The starting design is a nanobody (VHH) modelled against a HicA family toxin from a type II toxin-antitoxin system of Campylobacterota. All structures are predicted, and every effect on binding is a computational judgement of the modelled interface, not a measurement.

Target: MSKKEKLLQAMKNNPKDVRFEDLKKLLISHGYQVNNTGGSHWVFRKDGCSDEVIPYKKPVKAYYVIRALKSLGVYDEE

Starting design: QVQLQESGGGLVQAGGSLRLSCAASGSDISNYEAGWYRQAPGKQREFVAISYGGDLNYAGSVKGRFTISRDNAKNTVYLQMNSLEPEDTAVYYCNVWIGITRYWGQGTQVTVSA

Co-folded model of the target and the binder:
């Protein structure tokens, strides 16, 4: 399993314990551009996709992790 | 499906205040992320405020002047805008995330004159 695939699987297994930098790296690897506009949040943009506005937290709130994974099409809902 | 309708926009002098409302119908939005965005002519739509799970987050340019809030009994999200500046002039949109689907209102114009 590649490093990218191992990171993704770890996020799926435990979305409550995801580092912000890991989520940022995942989104960038899927073509998002990233911007911080002076607040405690980051804006991720990709053409044809909704913007993701994600507050910087340690760890990232699981809601944002799961939403991002679903937006990438890599999170299967039960 | 959810429909969102903004209201409360208008013309106001610099230093003034406005309260925007976003009434939702079709679904109860109490437990979903709701937010406000704005778009000035010739600019990209920009983040203003979001509310989710008791957490409130603001763009740096409006922090301390704008307050997002909710009235769940009315299925409505508000944006209280104080100390308005001409730079706040824009069409303001509310939105709600349900799953990965993002719903937008039609927008309400806010114009702040010097």
């Amino acid at each position: 399993m590649s490093k990218k695939e191992k990171l993704l699987q770890a996020m799926k297994n435990n979305p409550k314990d995801v580092r912000f930098e890991d989520l940022k790296k995942l989104l960038i690897s899927h073509g998002y551009q990233v911007n911080n506009t002076g607040g405690s949040h980051w804006v991720f943009r990709k053409d044809g996709c909704s913007d993701e506005v994600i507050p910087y937290k340690k760890p990232v709130k699981a809601y944002y992790v799961i939403r991002a994974l679903k937006s990438l099409g890599v999170y299967d809902e039960e | 499906q959810v429909q969102l309708q903004e209201s409360g926009g208008g013309l106001v002098q610099a230093g003034g205040s406005l309260r925007l409302s976003c009434a939702a119908s079709g679904s109860d939005i109490s437990n979903y992320e709701a937010g406000w965005y704005r778009q000035a002519p010739g600019k990209q739509r920009e983040f203003v405020a979001i509310s989710y799970g008791g957490d409130l987050n603001y763009a740096g340019s409006v922090k301390g002047r704008f307050t997002i809030s909710r009235d769940n009994a009315k299925n409505t999200v508000y944006l209280q805008m104080n100390s308005l500046e001409p730079e706040d002039t824009a069409v303001y949109y509310c939105n709600v995330w349900i799953g990965i689907t993002r719903y937008w209102g039609q927008g309400t114009q806010v114009t702040v004159s010097a």

Numbering is sequential along each chain, not by an antibody scheme. The binder's framework residues Y37 and F47 rest on the target's strands, around V53 and H41. Its CDR1 and CDR3 meet the target helix carrying Y63, R67 and K70, while CDR2 reaches target P55, K61 and Y63. Substitutions always refer to the binder.

The first step is Y52H/I100D. Binder Y52 in CDR2 packs against target K61 and Y63, and I100 in CDR3 against K70. The variant is predicted to bind more weakly than the start. It finds no reliable pose, perhaps because both substitutions give up nonpolar surface.

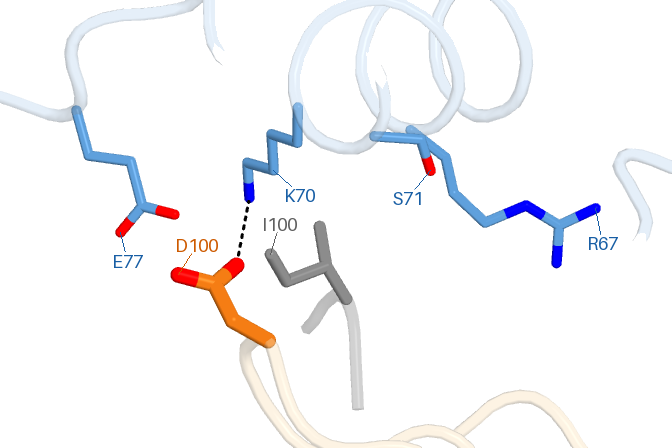
I100D near target R67, K70, S71 and E77, with the old side chain gray, the new one orange and target residues blue. The close-ups each come from a single predicted structure, whose polar contacts are dashed; some don't hold up in repeat predictions, and the text doesn't count them.

Next comes E33L/Y52R. Besides the Y52 contacts, this involves binder E33 in CDR1, which leans on target Y63 and forms a salt bridge with R67. The pair weakens the predicted association, and the placement becomes uncertain. Leucine cannot keep the salt bridge, and arginine may be repelled by target K61.

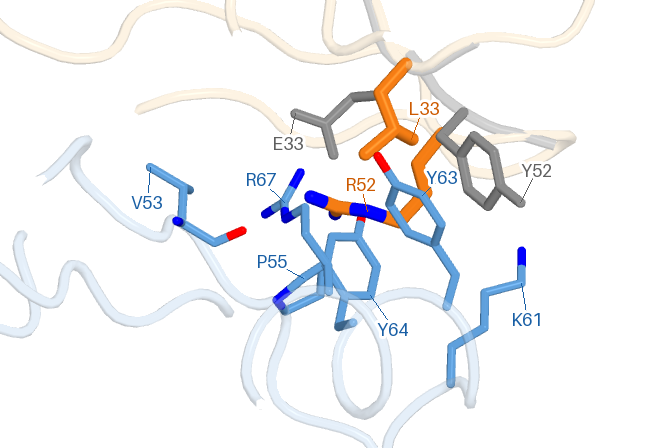
E33L/Y52R laid onto the earlier pose, near target K61, Y63 and R67.

E33M/N57I replaces the same glutamate along with CDR2's N57, which touches target P55. The computed verdict is a loss, again without a dependable pose. Both steps that remove E33's charge fare worse, though neither changes it alone.

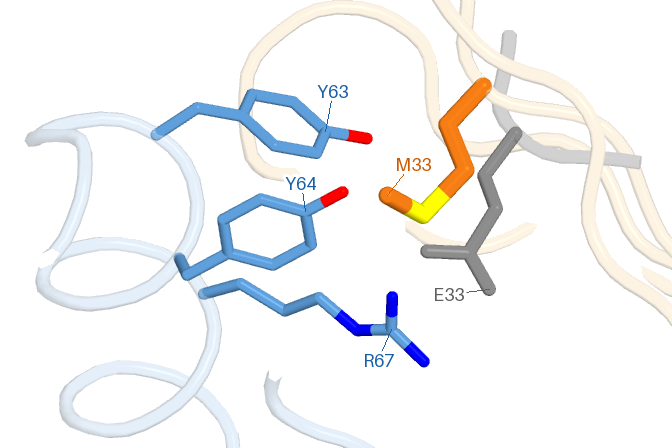
E33M beside target Y63, Y64 and R67.

I100L/R102K alters CDR3, where I100 lies against target K70 and R102 hydrogen-bonds to the backbone of target D51. The variant is expected to bind about as well as the start, which stays the best design so far. L100 spreads over target Y63, I66, R67 and K70, while K102 only grazes S50 and D51. Extra packing may offset the lost hydrogen bond.

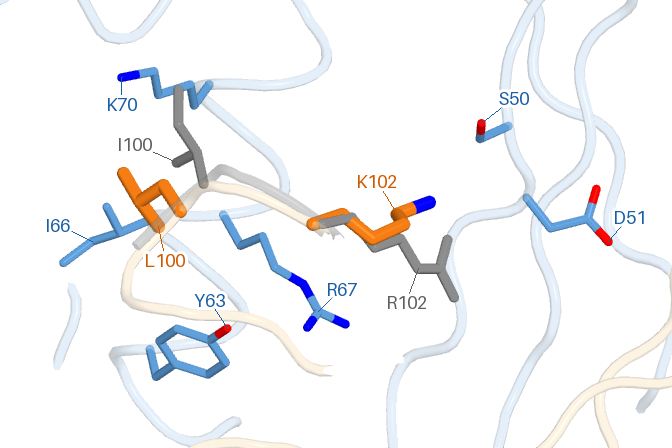
I100L/R102K near target S50, D51, Y63, I66, R67 and K70, with the old binder laid onto the new pose.

In N57E/G99L, the outgoing residues are N57, against target P55, and CDR3's G99, which only brushes target R67. The substitutions greatly strengthen the predicted association and are carried forward. E57 hydrogen-bonds to target T37, S40 and H41, and the backbones of L99 and I100 bond to target R67 and K70. Binder Y52 gains a hydrogen bond to target Y63, while F47 leaves H41. The carboxylate probably suits that cluster of polar side chains, but the gain cannot be assigned to either substitution.

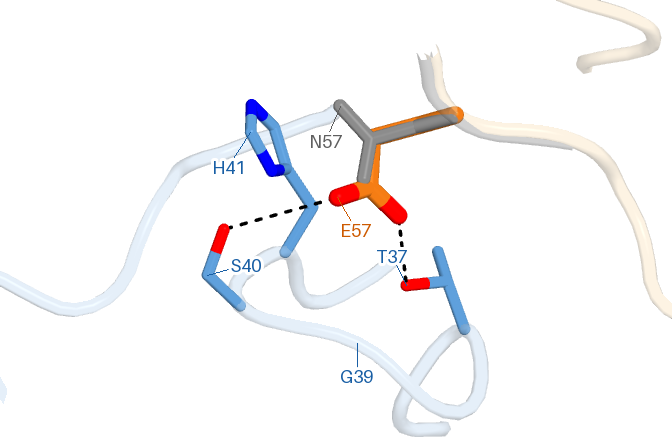
N57E near target T37, G39, S40 and H41, with the old binder laid onto the new pose.

Y58Q/W97Q/L99R follows. Binder Y58 hardly reaches target T37, W97 packs against R67, and L99 holds R67 through its backbone. The computed verdict is a large loss, with no trustworthy pose. Removing the aromatic ring and adding a positive charge beside R67 could both contribute.

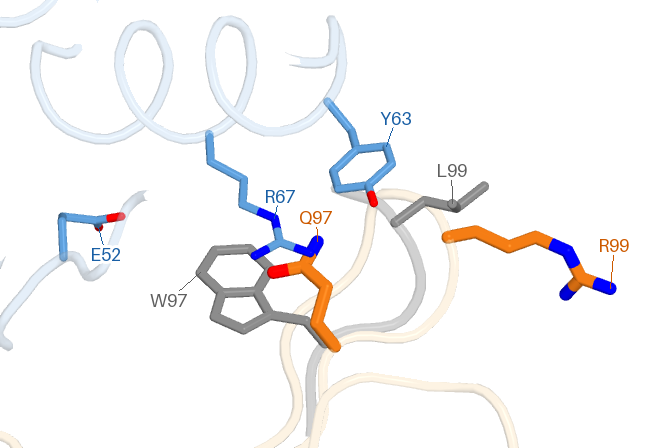
W97Q and L99R laid onto the earlier pose, near target E52, Y63 and R67.

Y52D/W97Y changes the tyrosine bonded to target Y63 and the tryptophan against R67. This variant is predicted to bind more tightly and becomes the best design so far. Binder D52 hydrogen-bonds to target H41 and Y64, while Y97 stays against R67 and adds a hydrogen bond to target E52. Binder F47 picks up target T37, and E33 loses a bond to Y64. Tyrosine plausibly fits because it keeps a flat ring beside the arginine and offers a hydroxyl to the glutamate.

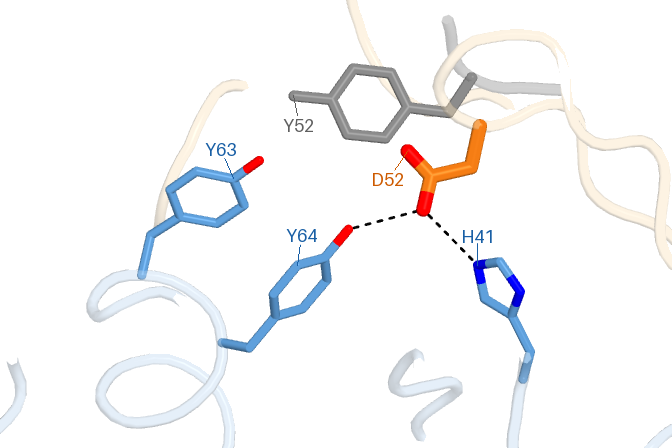
Y52D beside target H41, Y63 and Y64.

Y58N/I100M swaps the peripheral Y58, near target T37, and I100, which now packs against target Y63 and I66 and bonds to K70 through its backbone. The predicted association weakens sharply, leaving no credible pose. Flexible methionine may fill the helix surface less well than a branched side chain.

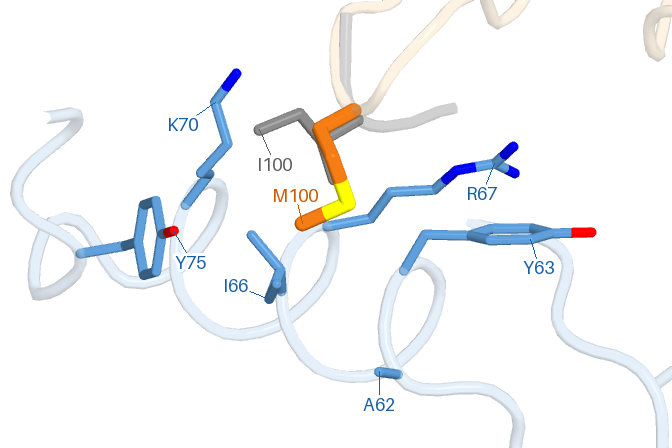
I100M laid onto the earlier pose, near target Y63, I66, R67 and K70.

D55E/I100T changes that isoleucine together with CDR2's D55, which skims target S40 and H41. The computed verdict is a large loss, and the pose is unresolved. Threonine keeps a branch but is smaller and more polar, probably a poor match for target Y63 and I66.

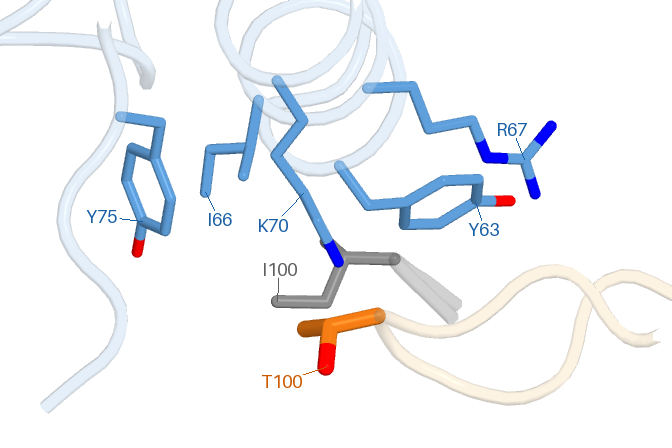
I100T laid onto the earlier pose, near target Y63, I66, R67 and K70.

L99V/T101R/R102Y stays within CDR3. L99 rests on target Y63 and bonds to R67, T101 grazes K70, and R102 bonds to the D51 backbone and forms a salt bridge with target E52. The variant is predicted to bind far more weakly and has no settled pose. Moving the positive charge away from target E52 and toward K70 is a likely cause.

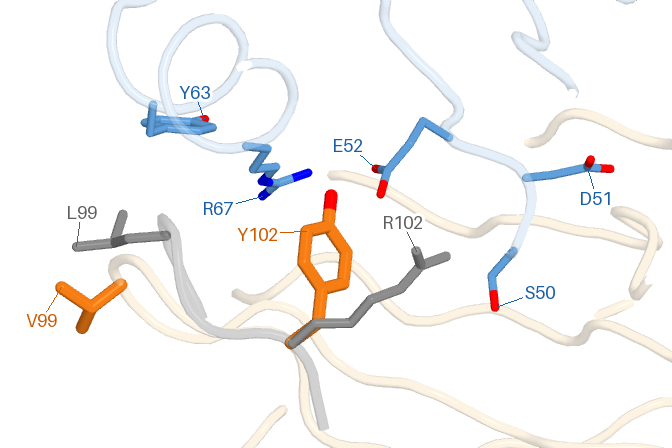
L99V and R102Y laid onto the earlier pose, near target D51, E52, Y63 and R67.

D52Y/L99W/R102M replaces the same L99 and R102, plus binder D52, bonded to target H41 and Y64. The combination greatly weakens the predicted association, with no reliable placement. Methionine cannot pair with target E52, and tryptophan may crowd the helix.

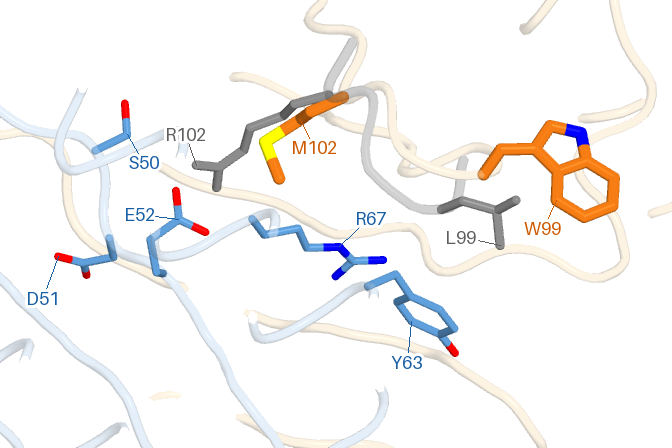
L99W and R102M laid onto the earlier pose, near target D51, E52, Y63 and R67.

D52G/L99F/R102H revisits those positions and their contacts. The computed verdict is a large loss, and the pose is again uncertain. Glycine has no side chain to bond with, and histidine is a short, mostly neutral substitute for arginine.

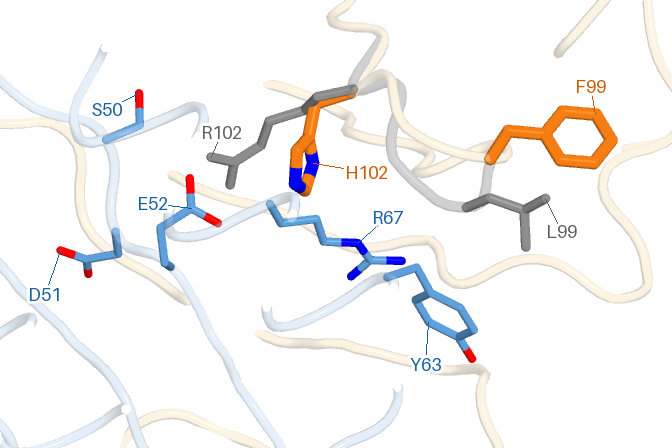
L99F and R102H laid onto the earlier pose, near target D51, E52, Y63 and R67.

E57D/L99G shortens the glutamate bonded to target T37, S40 and H41 and removes the leucine side chain from Y63. The variant is expected to bind more weakly. D57 still bonds to T37 and H41 but reaches S40 only at its backbone, and binder D52 loses H41. G99 scarcely contacts Y63 or R67. The shorter reach and the lost packing may both matter.

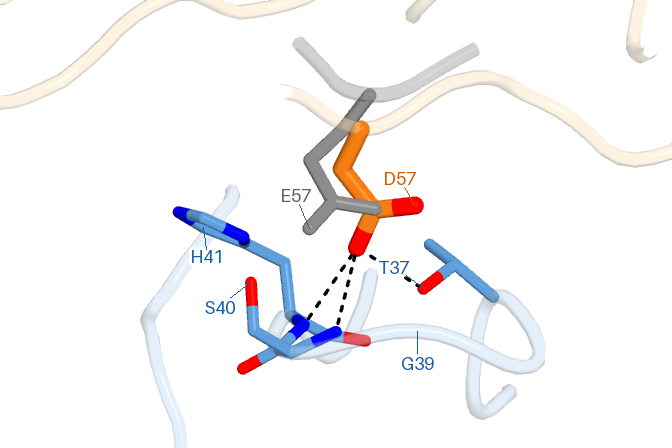
E57D beside target T37, G39, S40 and H41.

D55S/L99D changes the aspartate at the edge of target S40 and H41 and the leucine against Y63 and R67. The pair weakens the predicted association. S55 makes no lasting contact, and D99 bonds through its backbone to Y63 instead of R67. Binder I100 gains packing on target K70 and Y75 but loses its bond to K70. Despite the nearby arginine, position 99 seems better served by nonpolar packing than by negative charge.

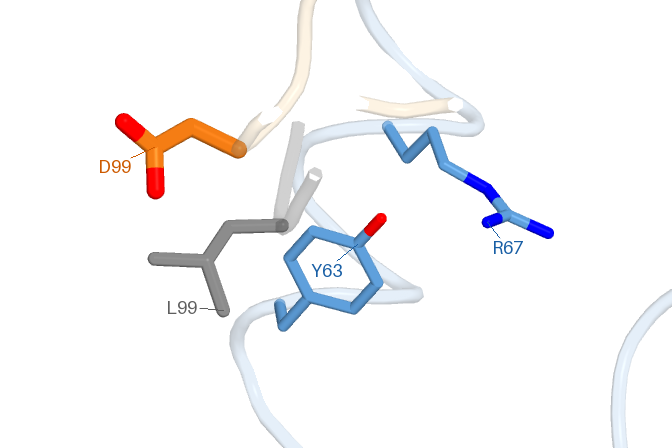
L99D beside target Y63 and R67.

I50L/G54E/T101D involves CDR2's I50, packed against target H41 and V53, G54, which has no stable contact, and T101, just touching K70. The computed verdict is a gain, and all three are kept. L50 retains the same partners, E54 stays clear of the target, and D101 forms a salt bridge with K70. Binder Q44 gains hydrogen bonds to target R45 and C49, while F47 loses T37 and D52 loses Y64. The salt bridge is the most evident explanation, though it is not tested alone.

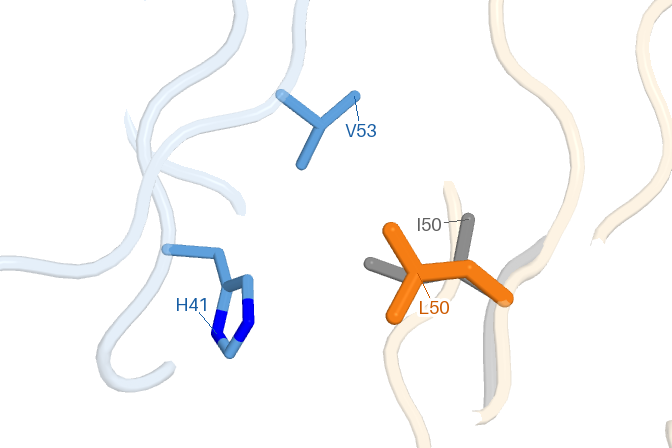
I50L beside target H41 and V53.

Y97L/L99Y replaces the tyrosine engaging target E52 and R67 and the leucine on Y63. The variant is predicted to bind far more weakly, with no dependable pose. Leucine at 97 offers neither ring nor hydroxyl, and tyrosine may be too bulky at 99.

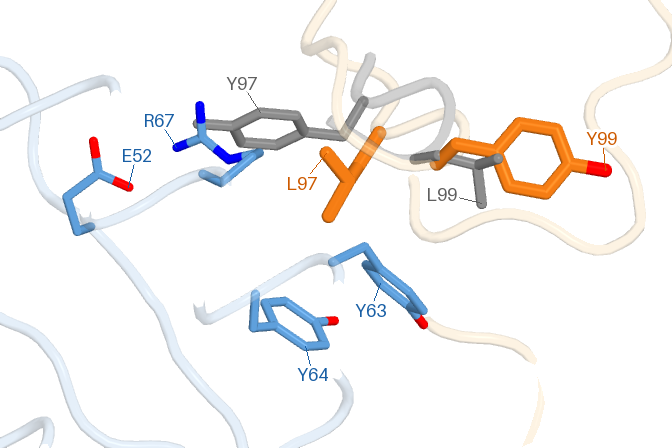
Y97L/L99Y near target E52, Y63, Y64 and R67.

The best design overall carries I50L/Y52D/G54E/N57E/W97Y/G99L/T101D. It is predicted to bind far better than the start, although its modelled interface is only moderately certain.

Final design: QVQLQESGGGLVQAGGSLRLSCAASGSDISNYEAGWYRQAPGKQREFVALSDGEDLEYAGSVKGRFTISRDNAKNTVYLQMNSLEPEDTAVYYCNVYILIDRYWGQGTQVTVSA

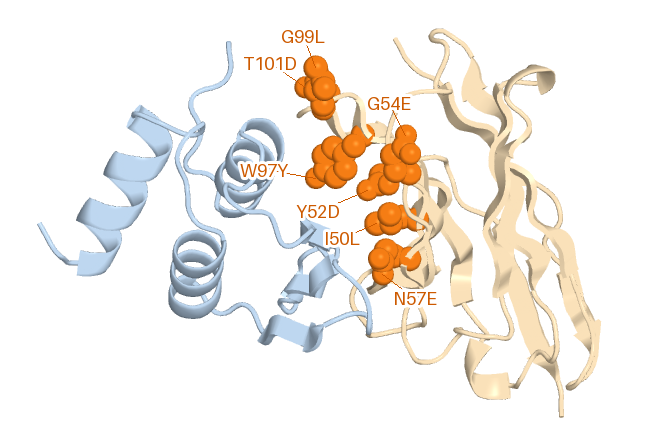
The final complex, with the target pale blue, the binder pale orange and side chains that differ from the start as orange spheres.

The predictions favor acidic residues facing the target's basic helix, with binder E33 at R67 and D101 at K70. Against that helix they favor branched hydrophobic side chains, leucine at 99 and isoleucine or perhaps leucine at 100, covering target Y63 and I66. Binder Y97 and R102 supply a hydroxyl and a positive charge to target E52. In CDR2, the favored E57 and D52 bond to the polar patch around target H41, while L50 and framework F47 cover V53 and framework residues 44 to 47 meet target R45, S50 and D51.

The predictions disfavor removing the charge at 33 or 102, losing the ring at 97, placing aromatic or charged residues at 99, and putting polar residues or methionine at 100. Every step changes several positions together, so these preferences remain inferences from combinations.